Designing a nanobody against a nuclear transport factor 2 family protein

The target, a nuclear transport factor 2 family protein from Deinococci: MTNFEIIQAIYQRFGQGDIPGVIALLDPNIDWVWYGPEAIPWAGMHKGTDAMMKFFMAIGQNVSVEAYEPREFLPGENGIVTVLGWQRVRVNATGKAWETNWAHIWTIKNGLITRAREYYDTVPVLEAFQG

The starting nanobody, numbered sequentially along its chain: EVQLQASGGGLVQAGGSLRLSCAASGSTIRNLVVAWYRQSPGKERELVAKSFLTYKDYADSVKGRFTISNDAAKNTVDLQMNSLKPEDTAVYYCNAISLYDFFFGNLDNGVWGQGTQVTVSS

Predicted structure:
Amino acid sequence: MTNFEIIQAIYQRFGQGDIPGVIALLDPNIDWVWYGPEAIPWAGMHKGTDAMMKFFMAIGQNVSVEAYEPREFLPGENGIVTVLGWQRVRVNATGKAWETNWAHIWTIKNGLITRAREYYDTVPVLEAFQG
Amino acid sequence: EVQLQASGGGLVQAGGSLRLSCAASGSTIRNLVVAWYRQSPGKERELVAKSFLTYKDYADSVKGRFTISNDAAKNTVDLQMNSLKPEDTAVYYCNAISLYDFFFGNLDNGVWGQGTQVTVSS
């Protein structure tokens, strides 16, 4: 698979709920950061596939994804792919939804994702959690 | 459609062991989030253990005594219960939700197995 195909695959597999298929695209020492405050259950640094399981569990337990749209795939040099997208997500405990544009920056080496950085406007996310 | 069958309950003396099994049909356990719950008389149903691929989590009251494990060949999620106490007496239930519904659906779409009675005598 090309780097572009790998990044298309991670979004397709996540959108199908195929978490084993998502993990299979990751380097075992994956360096994944979701930038945001600790009040967001899955925010922060996640290193390795065991941490990624906990990351996905925190998401699924706390929220329901109502819309998830990767929109612009921007292949770059040195194994970097940037994706711009949008989503709407509902917090299970409060019933409130948030919508945001996002940016994901992926680094691929030797056919595996080695680094991920997720950037969001976290104000709407925090407001949805606080009720 | 996912269906669950829980088994392995019974009567055991304190300090003994039992192994509960939650057999799934209609989906592979790789595609499910599976949990064991229990309900004692007059109490609310409580989480005992949860399994999501390699991720496992336990209630504090059972840590070190209970082990949740997946058997892909039998398509089961098992609960090994050691060092049983009278306080572990309950009806044990398994619950499963598809990975798709866990992220994109309603958590109420999960399915429950029939309960299996565990009775621990002193």

Every structure and change in binding described here is computed, and none is measured.

What does F52L/Y100K, in CDR2 and CDR3, do to the starting nanobody?

Prediction: The modelled interaction gets stronger, and this becomes the best design so far. Leucine at 52 keeps the phenylalanine's contacts with target M53 and M57 but gives up I19. Lysine at 100 lies against target Q16, as tyrosine did, and adds a hydrogen bond to the backbone of G15. That bond may help, though neither substitution is tested alone.

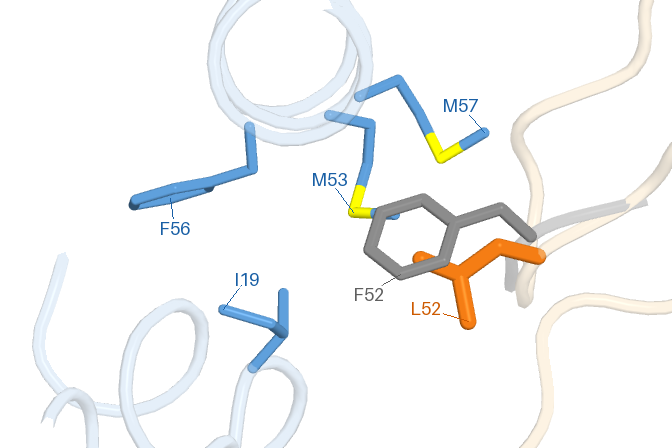
F52L beside target I19, M53, F56 and M57, with the old side chain gray, the new one orange and target residues blue. Throughout, dashed lines are the polar contacts of just the one model drawn; some don't hold up in repeat predictions, and the text doesn't count them.

How does that design respond to Y55H/F102K/F103S/L107I, in the same two loops?

Prediction: It ranks far lower, and no reliable binding pose emerges. Binder Y55 had covered target M53, K54 and M57, while F102 and F103 lay over a largely nonpolar helical surface including F56, M57, I59 and G60. L107 was marginal. Trading three aromatic rings for more polar groups probably strips away too much hydrophobic contact.

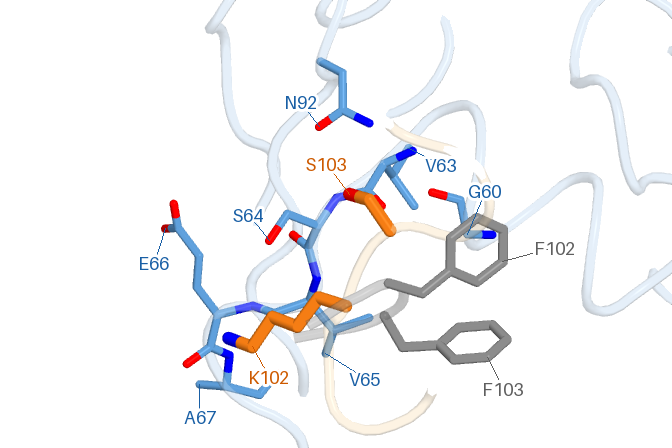
F103S and F102K, overlaid on the earlier pose, near target G60, V63, S64 and V65.

What happens with V33A alone, in CDR1?

Prediction: Predicted affinity decreases sharply. Valine rests against target M57, whereas alanine makes no lasting contact. Its single methyl group seems too short to reach the methionine, so V33 stays.

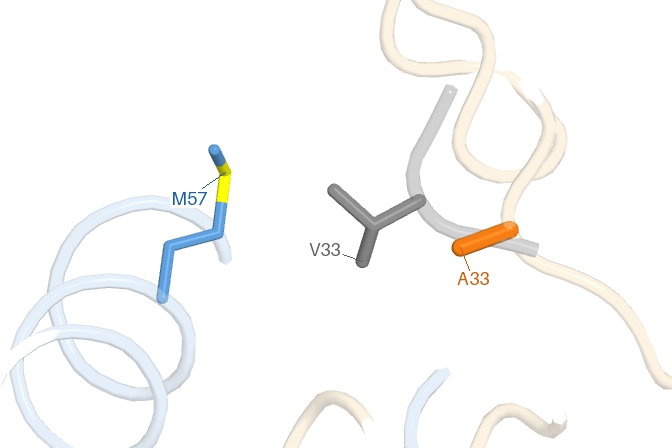
V33A beside target M57.

And L52K, in CDR2?

Prediction: The calculation strongly disfavors it and cannot place the nanobody with confidence. The leucine sat against target M53 and M57. Both it and the original phenylalanine are hydrophobic, while lysine would probably bury a charge between the methionines.

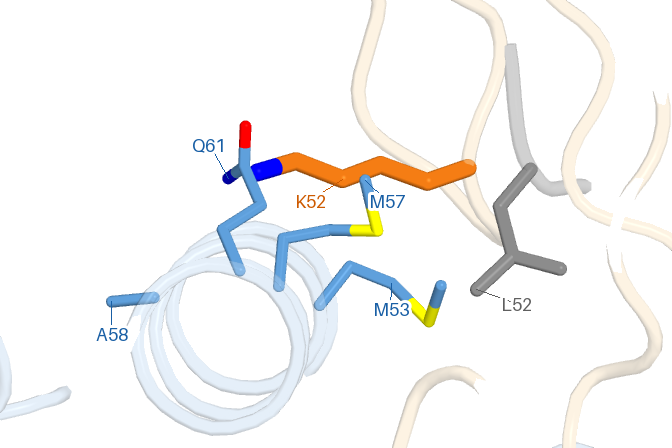
L52K, overlaid on the earlier pose, with target M53, M57, A58 and Q61.

What is the effect of N31M, in CDR1?

Prediction: This design is predicted to bind more tightly and becomes the best design so far. Asparagine had no consistent partner, but methionine reaches target D18 and P20, and binder R30 now also rests on P20. A longer nonpolar side chain suits the proline ring and appears to extend the interface.

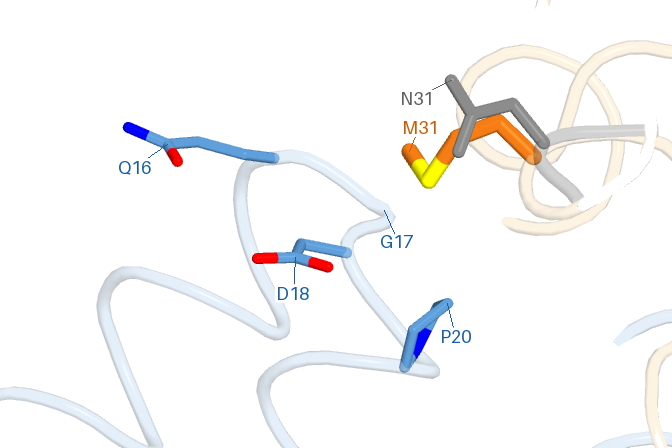
N31M near target Q16, G17, D18 and P20.

With M31 in place, how does R30M/L52I/Y55L/F102N fare across all three loops?

Prediction: The modelled interaction gets much weaker, with no dependable pose. Binder R30 had touched target P20, and L52, Y55 and F102 all met target M57. Altering three of that methionine's partners, one to a small polar asparagine, may undo the patch, but the blame cannot be assigned.

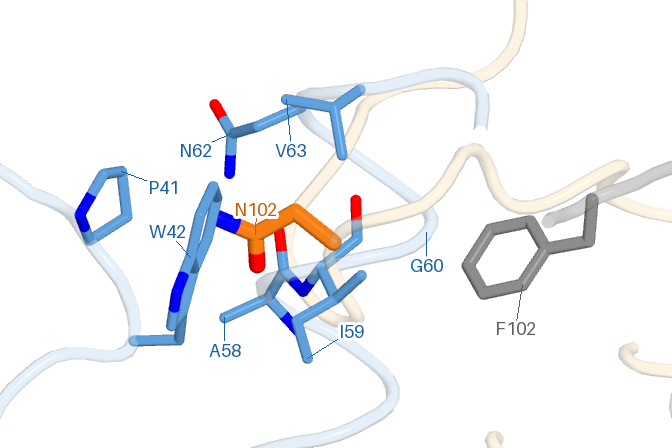
F102N, overlaid on the earlier pose, near target A58, I59, G60 and N62.

What comes of K56A/D57E/F103L/L107R, in CDR2 and CDR3?

Prediction: Predicted affinity increases, and all four substitutions join the best design so far. Binder position 56 makes no steady contact either way. Glutamate at 57, one carbon longer than the uninvolved aspartate, forms a hydrogen bond to target Q61. Arginine at 107 trades leucine's contact with Q61 for a hydrogen bond to the target's G60 backbone.

Leucine at 103 keeps target I19 and the backbone hydrogen bond to V65, but loses the ring's contacts with F14, F56, I59 and G60. Binder L52 gains target F56, L99 loses target G17, and G105 loses its hydrogen bond to target S64. The new polar contacts may outweigh these losses, though no one substitution can take the credit.

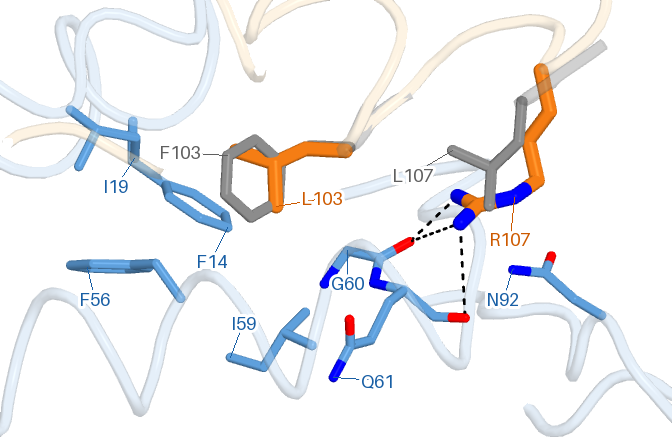
F103L and L107R with target F14, I19, F56, I59, G60, Q61 and N92.

What does R107G do in this new background?

Prediction: It ranks about the same, and R107 is retained. The hydrogen bond to target G60 disappears, and glycine only grazes S64. Binder L52, L99 and L103 pick up target I19, P20 and F14, respectively. Either the arginine contributes little or these adjustments compensate.

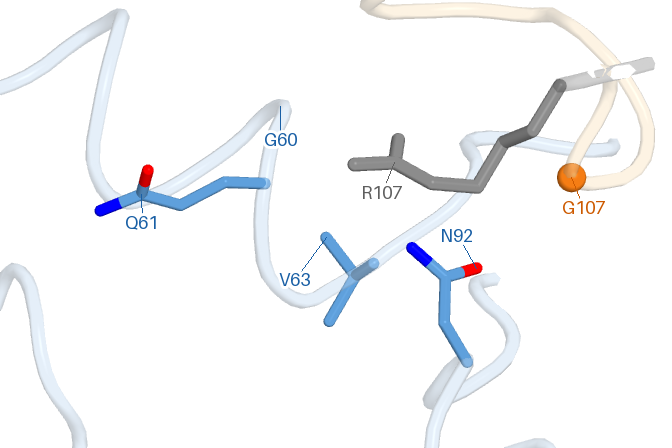
R107G near target G60, Q61, V63 and N92.

How about R30F/G105L, in CDR1 and CDR3?

Prediction: Predicted affinity is essentially unchanged, and the pair is not kept. Phenylalanine only brushes target P20, where arginine rested, and leucine hardly meets target S64, just like the glycine before it. Binder R107 loses its bond to target G60. The added hydrophobic bulk seems to find little to cover.

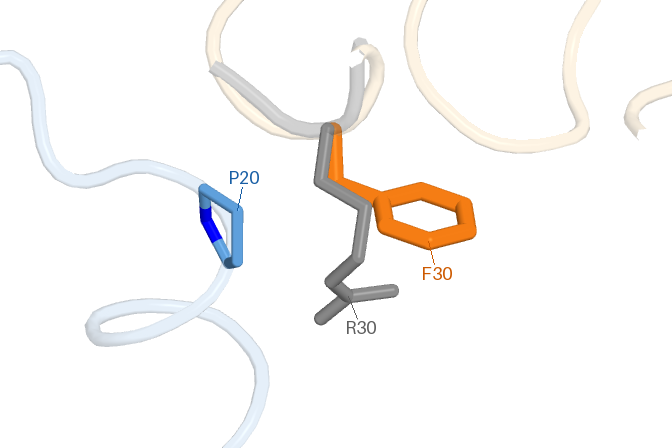
R30F beside target P20.

What follows from R30V/S51F, in CDR1 and CDR2?

Prediction: This design ranks much lower. Valine keeps only a glancing contact with target P20, position 51 remains at the fringe of target M57, and binder L99 gains P20. These small shifts do not explain so large a drop. A bulky ring at 51 might disturb the nanobody's own packing.

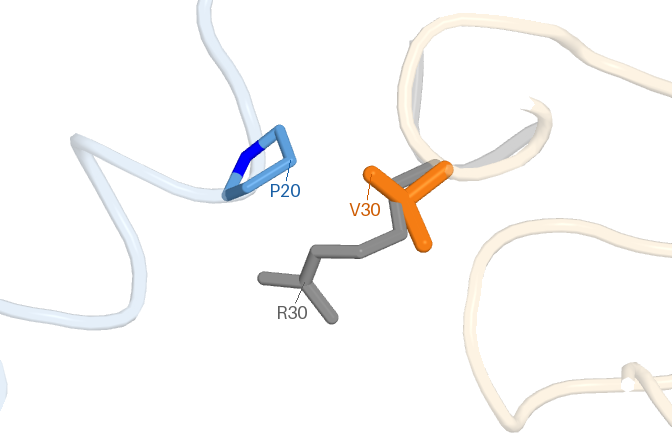
R30V beside target P20.

Where does Y55S/L103E, in CDR2 and CDR3, leave the design?

Prediction: It is strongly disfavored by the calculation, and its pose is uncertain. Serine is too small to replace tyrosine's cover over target M53, K54 and M57. Glutamate brings a charge to where leucine met target I19. Either could plausibly disrupt the interface.

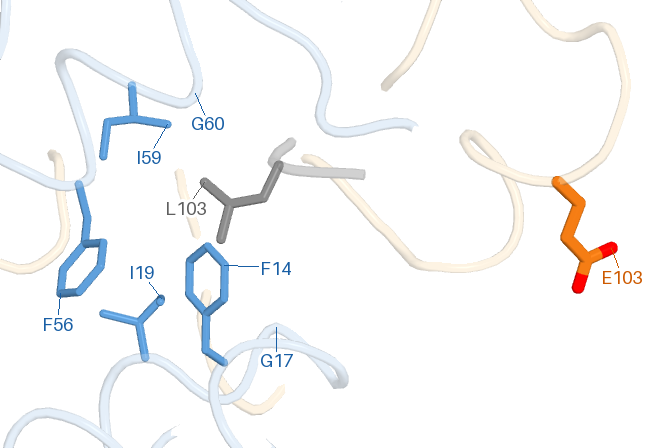
L103E, overlaid on the earlier pose, with target F14, I19, F56 and I59.

What changes with R107Y, in CDR3?

Prediction: The modelled interaction holds about level, so arginine stays. Tyrosine keeps a hydrogen bond to the target's G60 backbone, bonds to the V63 backbone and to N92, and leans on N92. Binder L99 gains target P20 and L103 gains F14, but K100 loses its bond to target G15 and F104 loses F14. With glycine, arginine and tyrosine ranking alike, position 107 looks permissive.

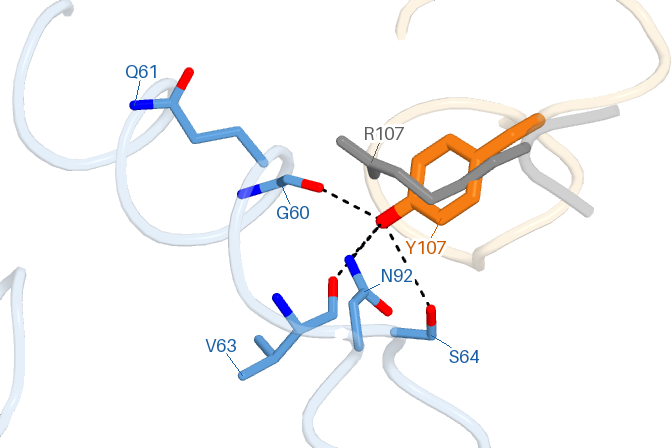
R107Y with target G60, Q61, V63, S64 and N92.

How does E57L/L99M/F102L/R107E, in CDR2 and CDR3, compare?

Prediction: It is predicted to bind more weakly. Leucine at 57 touches target M57 but cannot hydrogen bond to Q61, and binder K50 loses its bond to Q61 too. Leucine at 102 keeps target G60 while losing M57 and Q61. M99 still meets target I19, E107 swaps the G60 bond for contact with target N92, and L103 gains target F14. The looser hold around Q61 is a plausible cause.

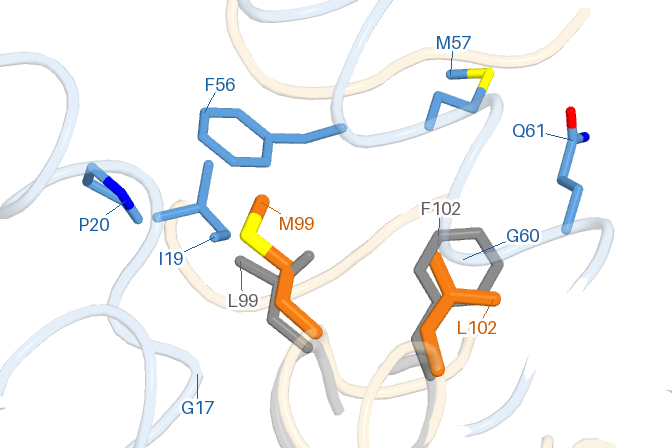
F102L and L99M with target I19, P20, M57, G60 and Q61.

What about K100R, in CDR3?

Prediction: The ranking hardly moves, and lysine is kept. Arginine preserves the positive charge and the contact with target Q16, but lacks the hydrogen bond to the G15 backbone. That bond therefore appears dispensable.

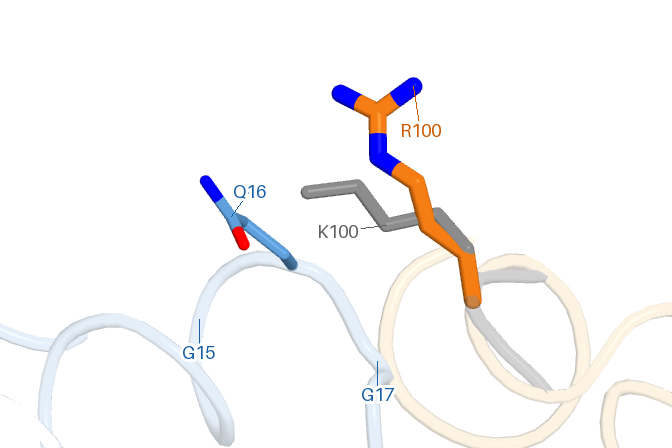
K100R beside target G15, Q16 and G17.

What is the result of S51L/Y55L, both in CDR2?

Prediction: Predicted affinity decreases. Position 51 loses its faint contact with target M57, while leucine at 55 still reaches target M53, K54 and M57. Binder K50 loses its bond to target Q61 and L52 loses F56, although E57, L99 and L103 gain target M57, P20 and F14. Leucine may cover the helix less well than tyrosine, or the larger residue at 51 may shift the loop.

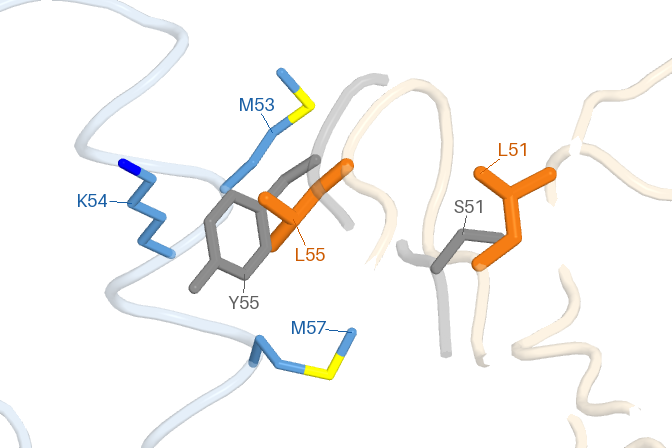
Y55L and S51L with target M53, K54 and M57.

How does the calculation treat L53V/Y55F/F102R/L103M, in CDR2 and CDR3?

Prediction: The design ranks far lower and has no trustworthy pose. Binder L53 had bridged target P20 and M53, Y55 lay along the target's M53 to M57 stretch, and L103 met target I19. Those three substitutions are fairly conservative, so the arginine replacing F102 over target M57, G60 and Q61 is the likeliest suspect, though it is not tested alone.

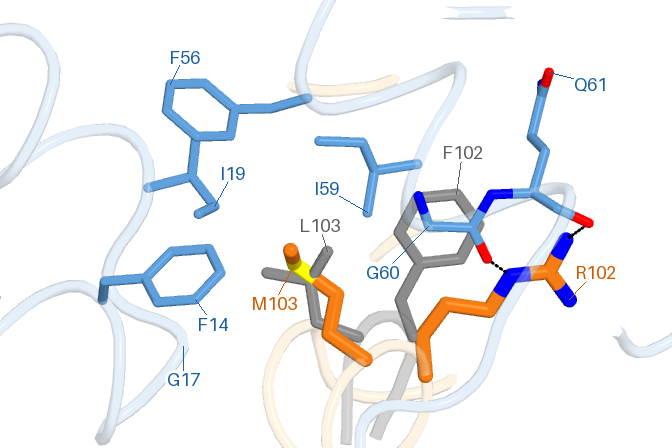
L103M and F102R, overlaid on the earlier pose, with target I19, F56, G60 and Q61.

What does R30Y/L103K do, in CDR1 and CDR3?

Prediction: The modelled interaction gets far weaker, and no convincing pose is found. Arginine had rested on target P20 and leucine on I19. Since a ring at 30 was tolerated in R30F/G105L, a charge beside the nonpolar I19 is the more probable problem.

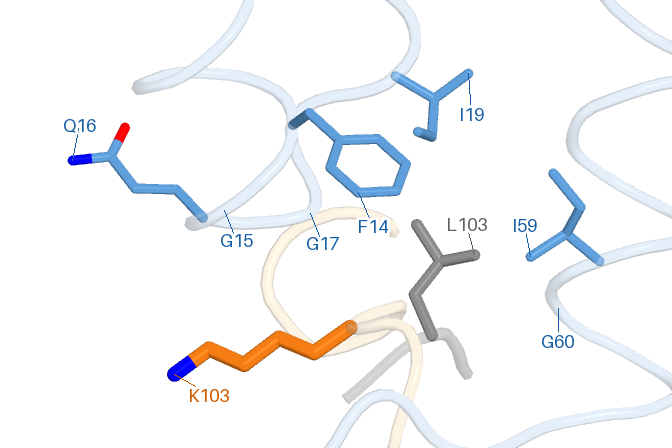
L103K, overlaid on the earlier pose, near target F14, G17, I19 and I59.

The best design overall carries N31M/F52L/K56A/D57E/Y100K/F103L/L107R. It has a confidently modelled interface and is predicted to bind much more tightly than the starting nanobody.

Its sequence: EVQLQASGGGLVQAGGSLRLSCAASGSTIRMLVVAWYRQSPGKERELVAKSLLTYAEYADSVKGRFTISNDAAKNTVDLQMNSLKPEDTAVYYCNAISLKDFLFGNRDNGVWGQGTQVTVSS

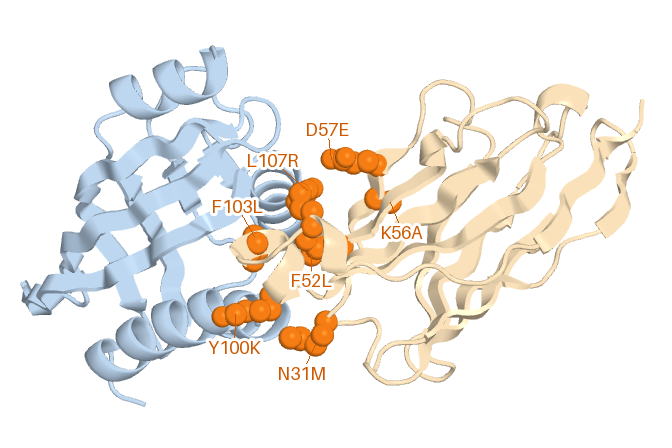
The final complex, with the target pale blue, the nanobody pale orange and the substituted side chains as orange spheres.

The predictions favor hydrophobic cover for the target's helical face. Around target M53, F56 and M57, that comes from binder V33, L52, L53, Y55 and F102, with valine preferred to alanine at 33 and leucine to lysine at 52. Around target F14, I19 and P20, it comes from M31, L99, L103 and F104, with methionine preferred to asparagine at 31. Position 103 accepts leucine or phenylalanine, both keeping the backbone hydrogen bond to target V65.

Polar groups suit the edges, where binder K50 and E57 bond to target Q61, while 107 accepts varied side chains and 100 takes lysine or arginine. The calculation disfavors every design that puts a charged or small polar residue at 52, 102 or 103, replaces Y55 or enlarges S51, although most of that evidence comes from substitutions made in combination.